Interviewer: What is the target?

Designer: An amino-acid N-acetyltransferase from Mucilaginibacter, possibly just one domain of it.

Interviewer: We start with a 79-residue minibinder. Where does it sit?

Target: MKIENAANYRDEVIGLLATENLPVADLPLNLNNFLVALQNNEVIGVAGLEVYGTGALLRSLAVHAAHRGQGIADQLLQNISALGSLKGINELYLLTETAPAYFEKKGFVNITRAEVPAGVQQSSEFSHVCPQSAIVMKKII

Starting binder: GEESKESSKRKLERLLKKMGVDDDVEELIKRFRKLLEELKKEGKEFTAEEFKKFLKKNGIKDEKYYGDIFEAFLNFVNQ

The predicted pose of the binder on its target:
């Protein structure tokens, strides 16, 4: 398995996210801050950052159903966090309805929406794409 | 793929030249693979701090390029 920049895999990323019932309409025009997991040249996972100053929204973390339970999400999260830190990001923010326990084990903590920086709050995910019931989490990286 | 590897190698060569680092990209890639193997054997996670230490040890000190270098190195390793 390899992890690579997602810029040349947009159609494959859209296909994976759609299959996983995750938002696709609000993806950035370029995927320069996204990573893909590849197996046999097939996209089997994705994770991305939207950068707002020294904070970033972690979004679109997904693994193809046939490839779950093999630590691919962990590798994507590890690599996207390293990439963010190397680009000067100090804080990751995310919204999750279904996986707060997973992210808690990865060092994220639950916070209120009011604690999220204004730039991150203006993202499509925070403003209108994700439901207000989604849990807001933060990790210092 | 092979085209992504060739493009990434050329980018690394240009960045090293720009920073005045006189080192071979292929040797840097081999050293990076060894680092990842050692971290795996020790049960340690790969982190940005490990990558920064690696680059500084190899004379690559201009941190503004570290994200680009990391992305290029990803094309030469398995996870």

Designer: Against the target helix bearing N79, A82, L83 and L86, and the neighbouring N-terminal stretch, M1 to N5. Binder helices 3 and 4 supply most contacts. All structures and binding effects here are computed, and only experiments could confirm them.

Interviewer: Mutations are in the binder, and each variant faces the incumbent, the best design so far. What does E71Q/L74Y/N78G do?

Designer: It ranks far worse, with no reliable pose. In the incumbent, helix 4's E71 hydrogen-bonds to target N5 and touches target L83, while L74 rests on target I3. Tyrosine may be too bulky there, but simultaneous changes obscure the cause.

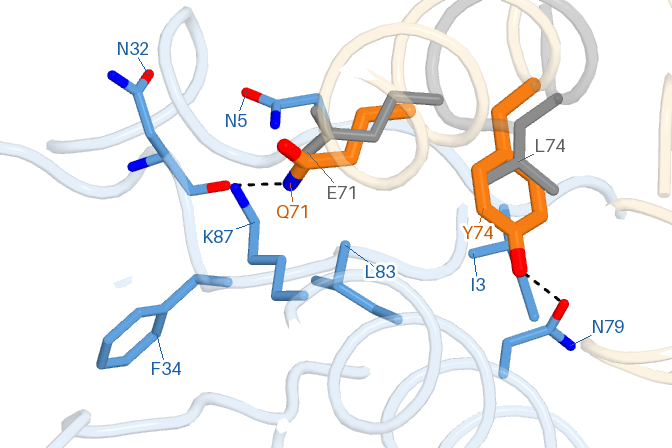
E71Q and L74Y near target I3, N5 and L83, with old side chains gray, new ones orange and target residues blue. Each close-up shows one of several predicted models, with close polar atoms joined by dashes; the text follows the consensus of the predictions, so the two can differ.

Interviewer: And K52M/Y66H/L74M/N78G?

Designer: It comes out far behind in the prediction, and its placement is uncertain. Binder K52 and Y66 both lie against target L86, so this disturbs the cover around that leucine as well as the contact with target I3.

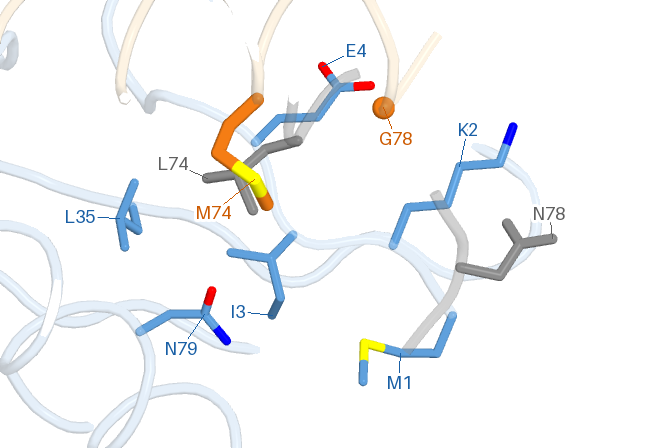
L74M and N78G near target M1, K2 and I3.

Interviewer: What about F46M/F70P/L74K/N78Q?

Designer: That is predicted to be severely damaging, leaving no dependable pose. Binder F70 spans target N79, A82, L83 and L86. Proline removes that ring and tends to break helices, while lysine brings charge toward the target's hydrophobic I3. Either could be costly.

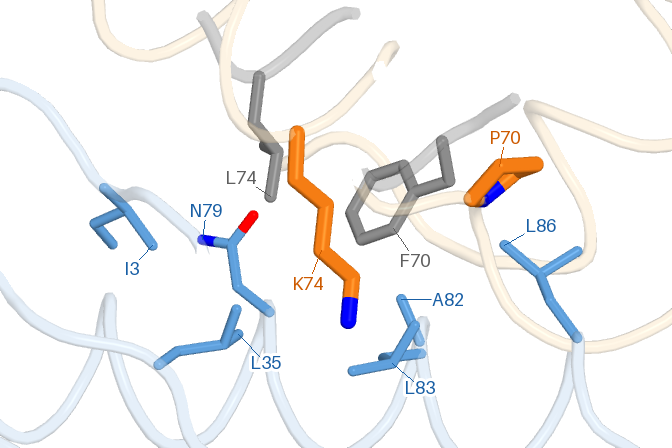
F70P and L74K overlaid on the incumbent's pose, near target I3, A82, L83 and L86.

Interviewer: How does E45L/F51Y/E71D/V77H fare?

Designer: It ranks much worse and cannot be placed confidently. Binder E45 and V77 only graze the target. More suspect are the hydroxyl added to F51, which meets target L86, and the shorter acid at 71, which may not reach target N5.

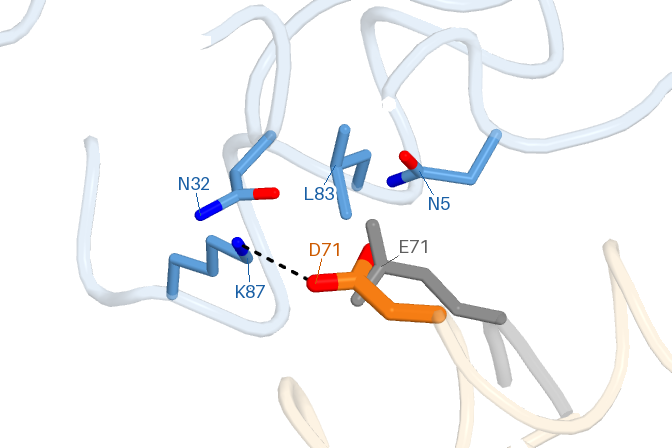
E71D near target N5, N32 and L83.

Interviewer: Next, A48W/F70S/E71Y?

Designer: It falls far behind in the prediction, without a settled pose. Binder A48, in helix 3, nestles against target A82 and L86. Tryptophan probably needs more room there, while serine at 70 gives up a broad hydrophobic surface.

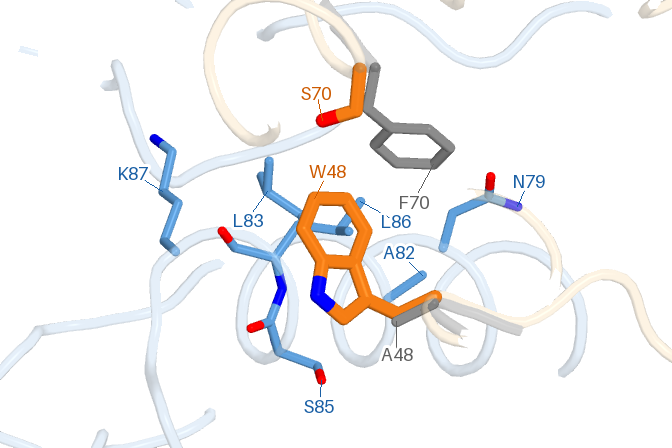
A48W and F70S overlaid on the incumbent's pose, near target A82, L83 and L86.

Interviewer: What happens with E45R/A48Y/N78H?

Designer: The ranking drops sharply, and no convincing pose emerges. Binder E45 and N78 are loop residues that hardly meet the target, so I suspect the ring replacing A48 against the target helix.

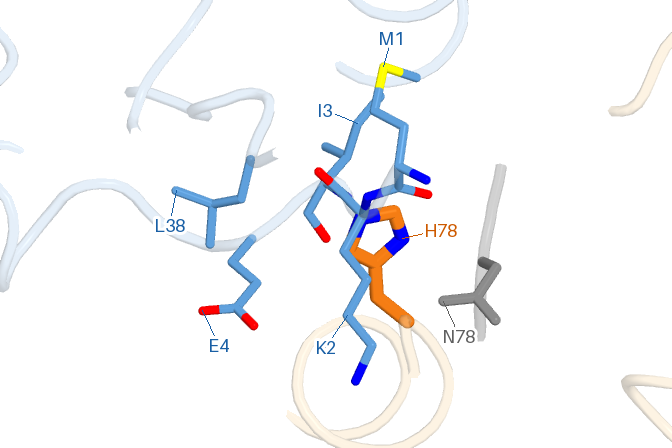
N78H overlaid on the incumbent's pose, near target M1 and K2.

Interviewer: And F46M/F70Y/E71A/N78D?

Designer: It ranks worse, though it holds a pose. Binder Y70 keeps the hydrophobic contacts and hydrogen-bonds to target N79, and binder D68 gains a salt bridge with target K87. But A71 merely touches target N5, and M46 loses a backbone hydrogen bond to target Q78. Binder A48 also leaves target A82, and binder Q79 loses its bond to target N79. The losses apparently outweigh the gains.

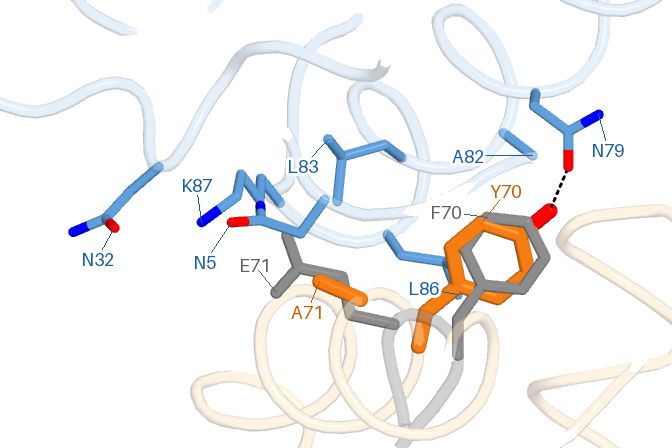
F70Y and E71A near target N5, N79 and L83.

Interviewer: What does G1K/T47F/A48S/Y66M give?

Designer: A much worse ranking and an unresolved pose. Binder G1 and T47 are peripheral, whereas A48 and Y66 meet target L86. Serine's polarity or the loss of tyrosine's ring might weaken that hydrophobic cluster.

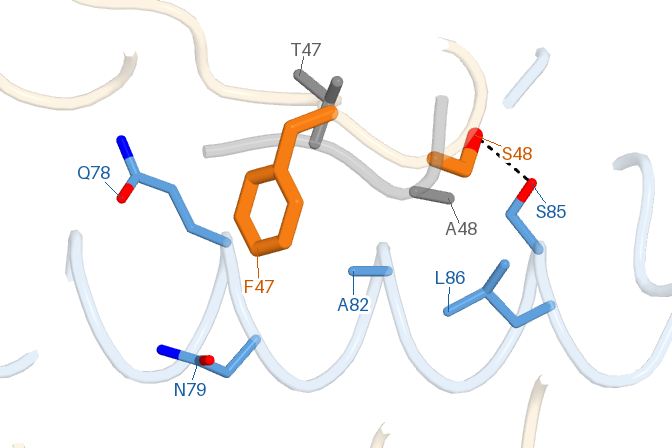
A48S and T47F near target Q78, A82 and L86.

Interviewer: How about A48L/K52M/N78S?

Designer: It is predicted to be highly damaging, with no trustworthy pose. Both helix 3 replacements are hydrophobic, which looks reasonable beside target L86. Leucine may simply not fit where alanine does, though its effect is not isolated.

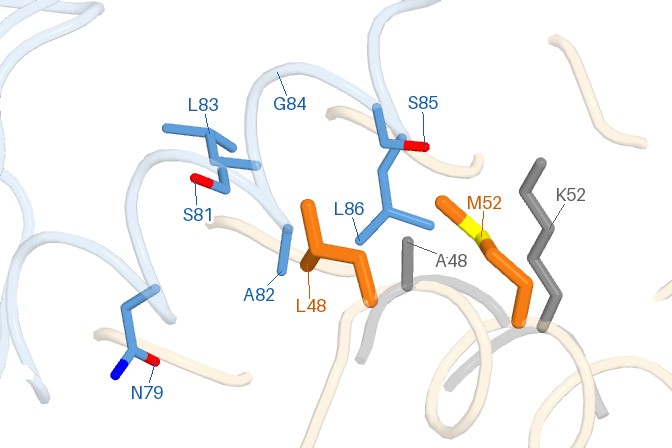
A48L and K52M overlaid on the incumbent's pose, near target A82 and L86.

Interviewer: And F51W/E71Y/N78E?

Designer: It comes out behind in the prediction. Binder W51 still meets target L86, and E78 rests on target K2. Y71 reaches target N32 and L35 and hydrogen-bonds to the backbone of target A6, A7 and L31. Meanwhile binder L74 leaves target I3, and binder N75 and Q79 lose their backbone bonds to target K2 and M1. The new contacts seem a poor exchange for that hold on the N-terminus.

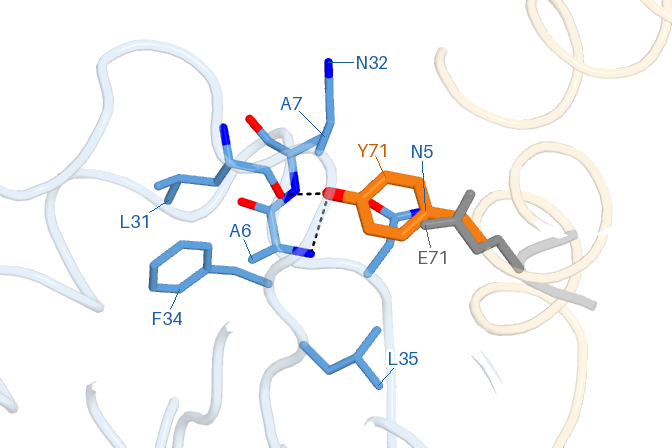
E71Y near target N5, A6, A7, L31 and N32.

Interviewer: What about E45D/E63K/F70A?

Designer: It ranks far worse, with its position in doubt. The two binder glutamates scarcely contact the target, so the likeliest cause is removing F70's ring from target A82, L83 and L86.

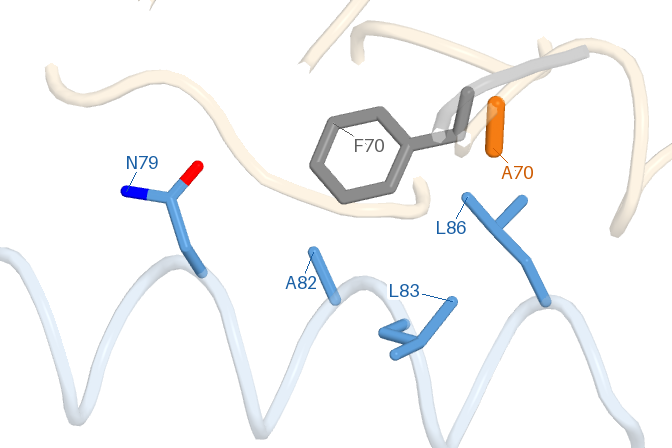
F70A overlaid on the incumbent's pose, near target A82, L83 and L86.

Interviewer: Next is T47V/A48M/G67F/Q79L.

Designer: The prediction puts it far behind and finds no firm pose. Binder positions 48 and 67 both gain considerable bulk near target L86, risking crowding. Leucine also cannot make the side-chain hydrogen bond from binder Q79 to target N79.

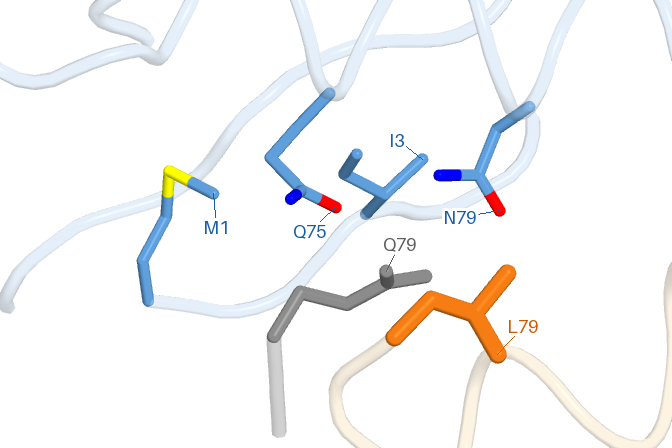
Q79L overlaid on the incumbent's pose, near target M1, I3 and N79.

Interviewer: And E45S/E63M/Q79L?

Designer: This too ranks far worse and lacks a credible pose. With the glutamates so marginal, suspicion falls on the binder's terminal Q79. It lies against target M1 and I3 and pairs backbones with M1, an arrangement its polar side chain may help position.

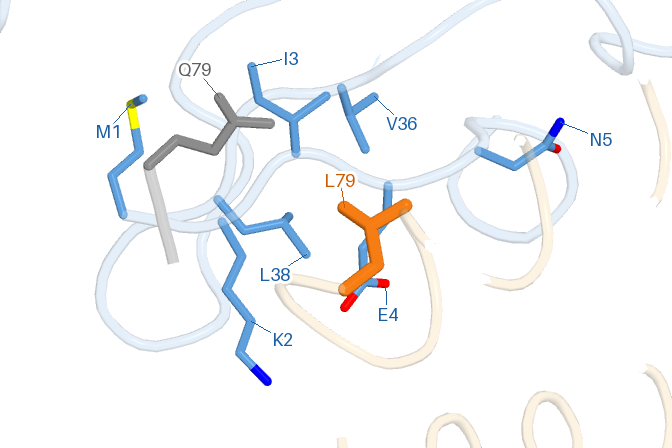
Q79L overlaid on the incumbent's pose, near target M1, K2 and I3.

Interviewer: What does S8A/E71L/N75V do?

Designer: It ranks better and becomes the incumbent. Binder L71 trades the hydrogen bond to target N5 for packing against it, and still touches target L83, a natural partner for leucine. V75 keeps the backbone bond to target K2, and binder V77 adds another. Binder K5 no longer sits near the like charge of target K2, while A8 has no lasting contact. The credit belongs to the set.

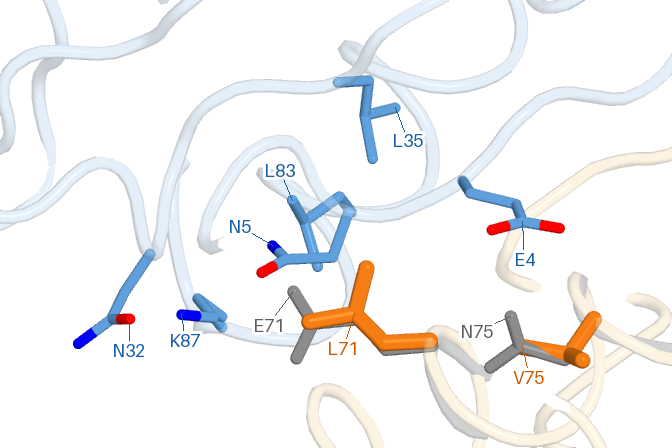
E71L and N75V near target E4, N5 and L83.

Interviewer: From there, S4R/E45P/G67A/N78S?

Designer: It is predicted to be advantageous, and all four mutations are carried forward. Binder R4, in helix 1, forms a salt bridge with target E4. A67 packs against target L86 and K87, which glycine only brushed, and alanine generally favors helices. Binder F46 gains contact with target A82, while S78 stays peripheral. These gains seem to offset P45's reduced contact with target Q78 and the lost bond between binder Q79 and target N79.

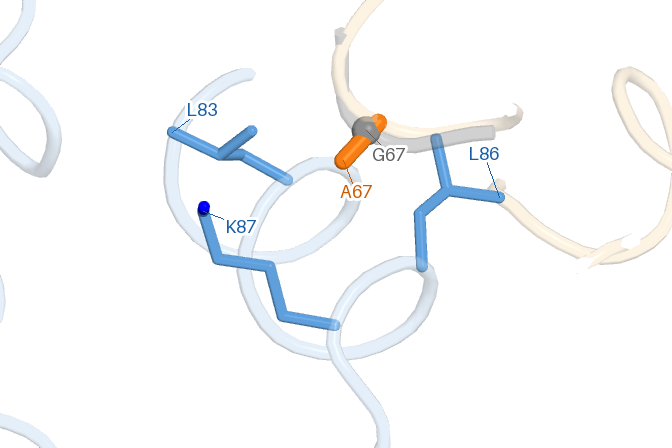
G67A near target L83, L86 and K87.

Interviewer: How does F51L/L71A/L74W/V77E compare?

Designer: It comes out far behind in the prediction, with no assured pose. It shrinks the binder side chains on target L86 and L83, enlarges the one on target I3, and alters a residue whose backbone bonds to target K2. Any of these could matter.

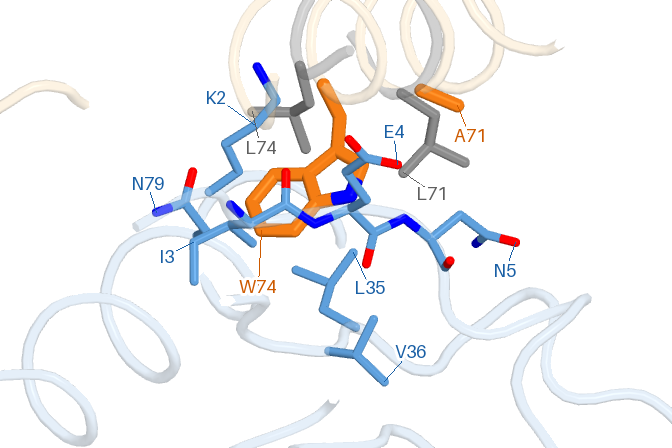
L74W and L71A overlaid on the incumbent's pose, near target I3 and N5.

Interviewer: And T47D/A48L/L71S/L74F?

Designer: It ranks much worse, and its docking is uncertain. Serine gives up binder L71's hydrophobic surface against target L83, while the larger residues at 48 and 74 may crowd target A82 and I3.

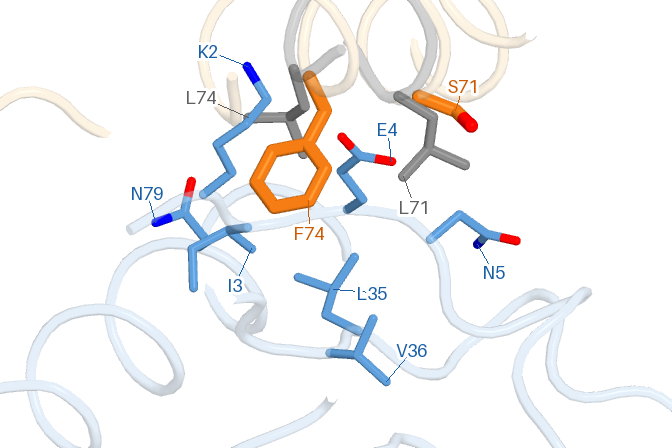
L74F and L71S overlaid on the incumbent's pose, near target I3 and N5.

Interviewer: What about F51M/L71F/L74P?

Designer: It is predicted to be very damaging, and the binder shifts. M51 still meets target L86, and F71 extends to target N32 and L35, but P74 hardly reaches target I3 and may distort helix 4. Binder R4 swaps target E4 for E12, binder A48 leaves target A82, and binder V75 loses its bond to target K2. As with tyrosine, a ring at 71 accompanies a looser hold on the N-terminus.

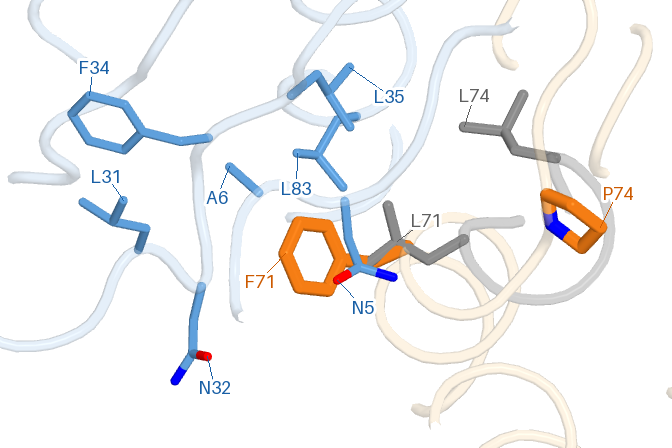
L71F and L74P near target N5, N32, L35 and L83.

Interviewer: Which design is best overall?

Designer: The one carrying S4R/S8A/E45P/G67A/E71L/N75V/N78S. It ranks better than the start, with a confidently predicted interface.

Final binder: GEERKESAKRKLERLLKKMGVDDDVEELIKRFRKLLEELKKEGKPFTAEEFKKFLKKNGIKDEKYYADIFLAFLVFVSQ

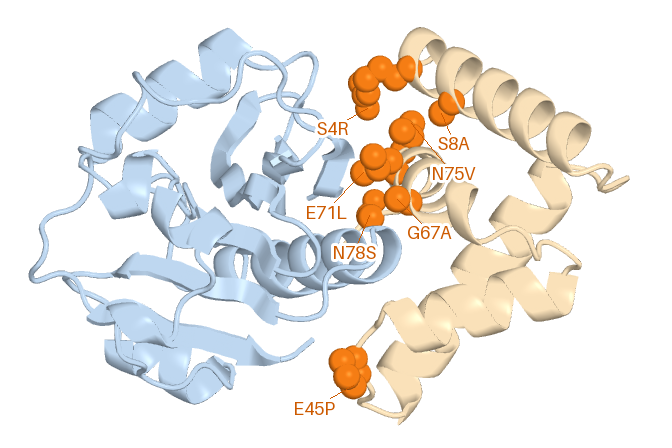
The final complex, with the target pale blue, the binder pale orange and side chains differing from the start as orange spheres.

Interviewer: What does this target want from a binder?

Designer: The predictions favor close hydrophobic cover over target A82, L83 and L86: binder F70 at the centre, alanines at 48 and 67, and leucine at 71, surrounded by F46, F51, K52 and Y66. They also favor holding the target's N-terminus, with binder L74 on I3, backbone bonds from binder 75 and 77 to K2, binder Q79 against M1, and binder R4 paired with E4.

Since mutations come in groups, individual preferences remain inferences. Still, the predictions argue against replacing binder A48, L74 or Q79, removing the ring at 70, putting proline in helix 4, or gaining new contacts at the expense of the target's N-terminal stretch.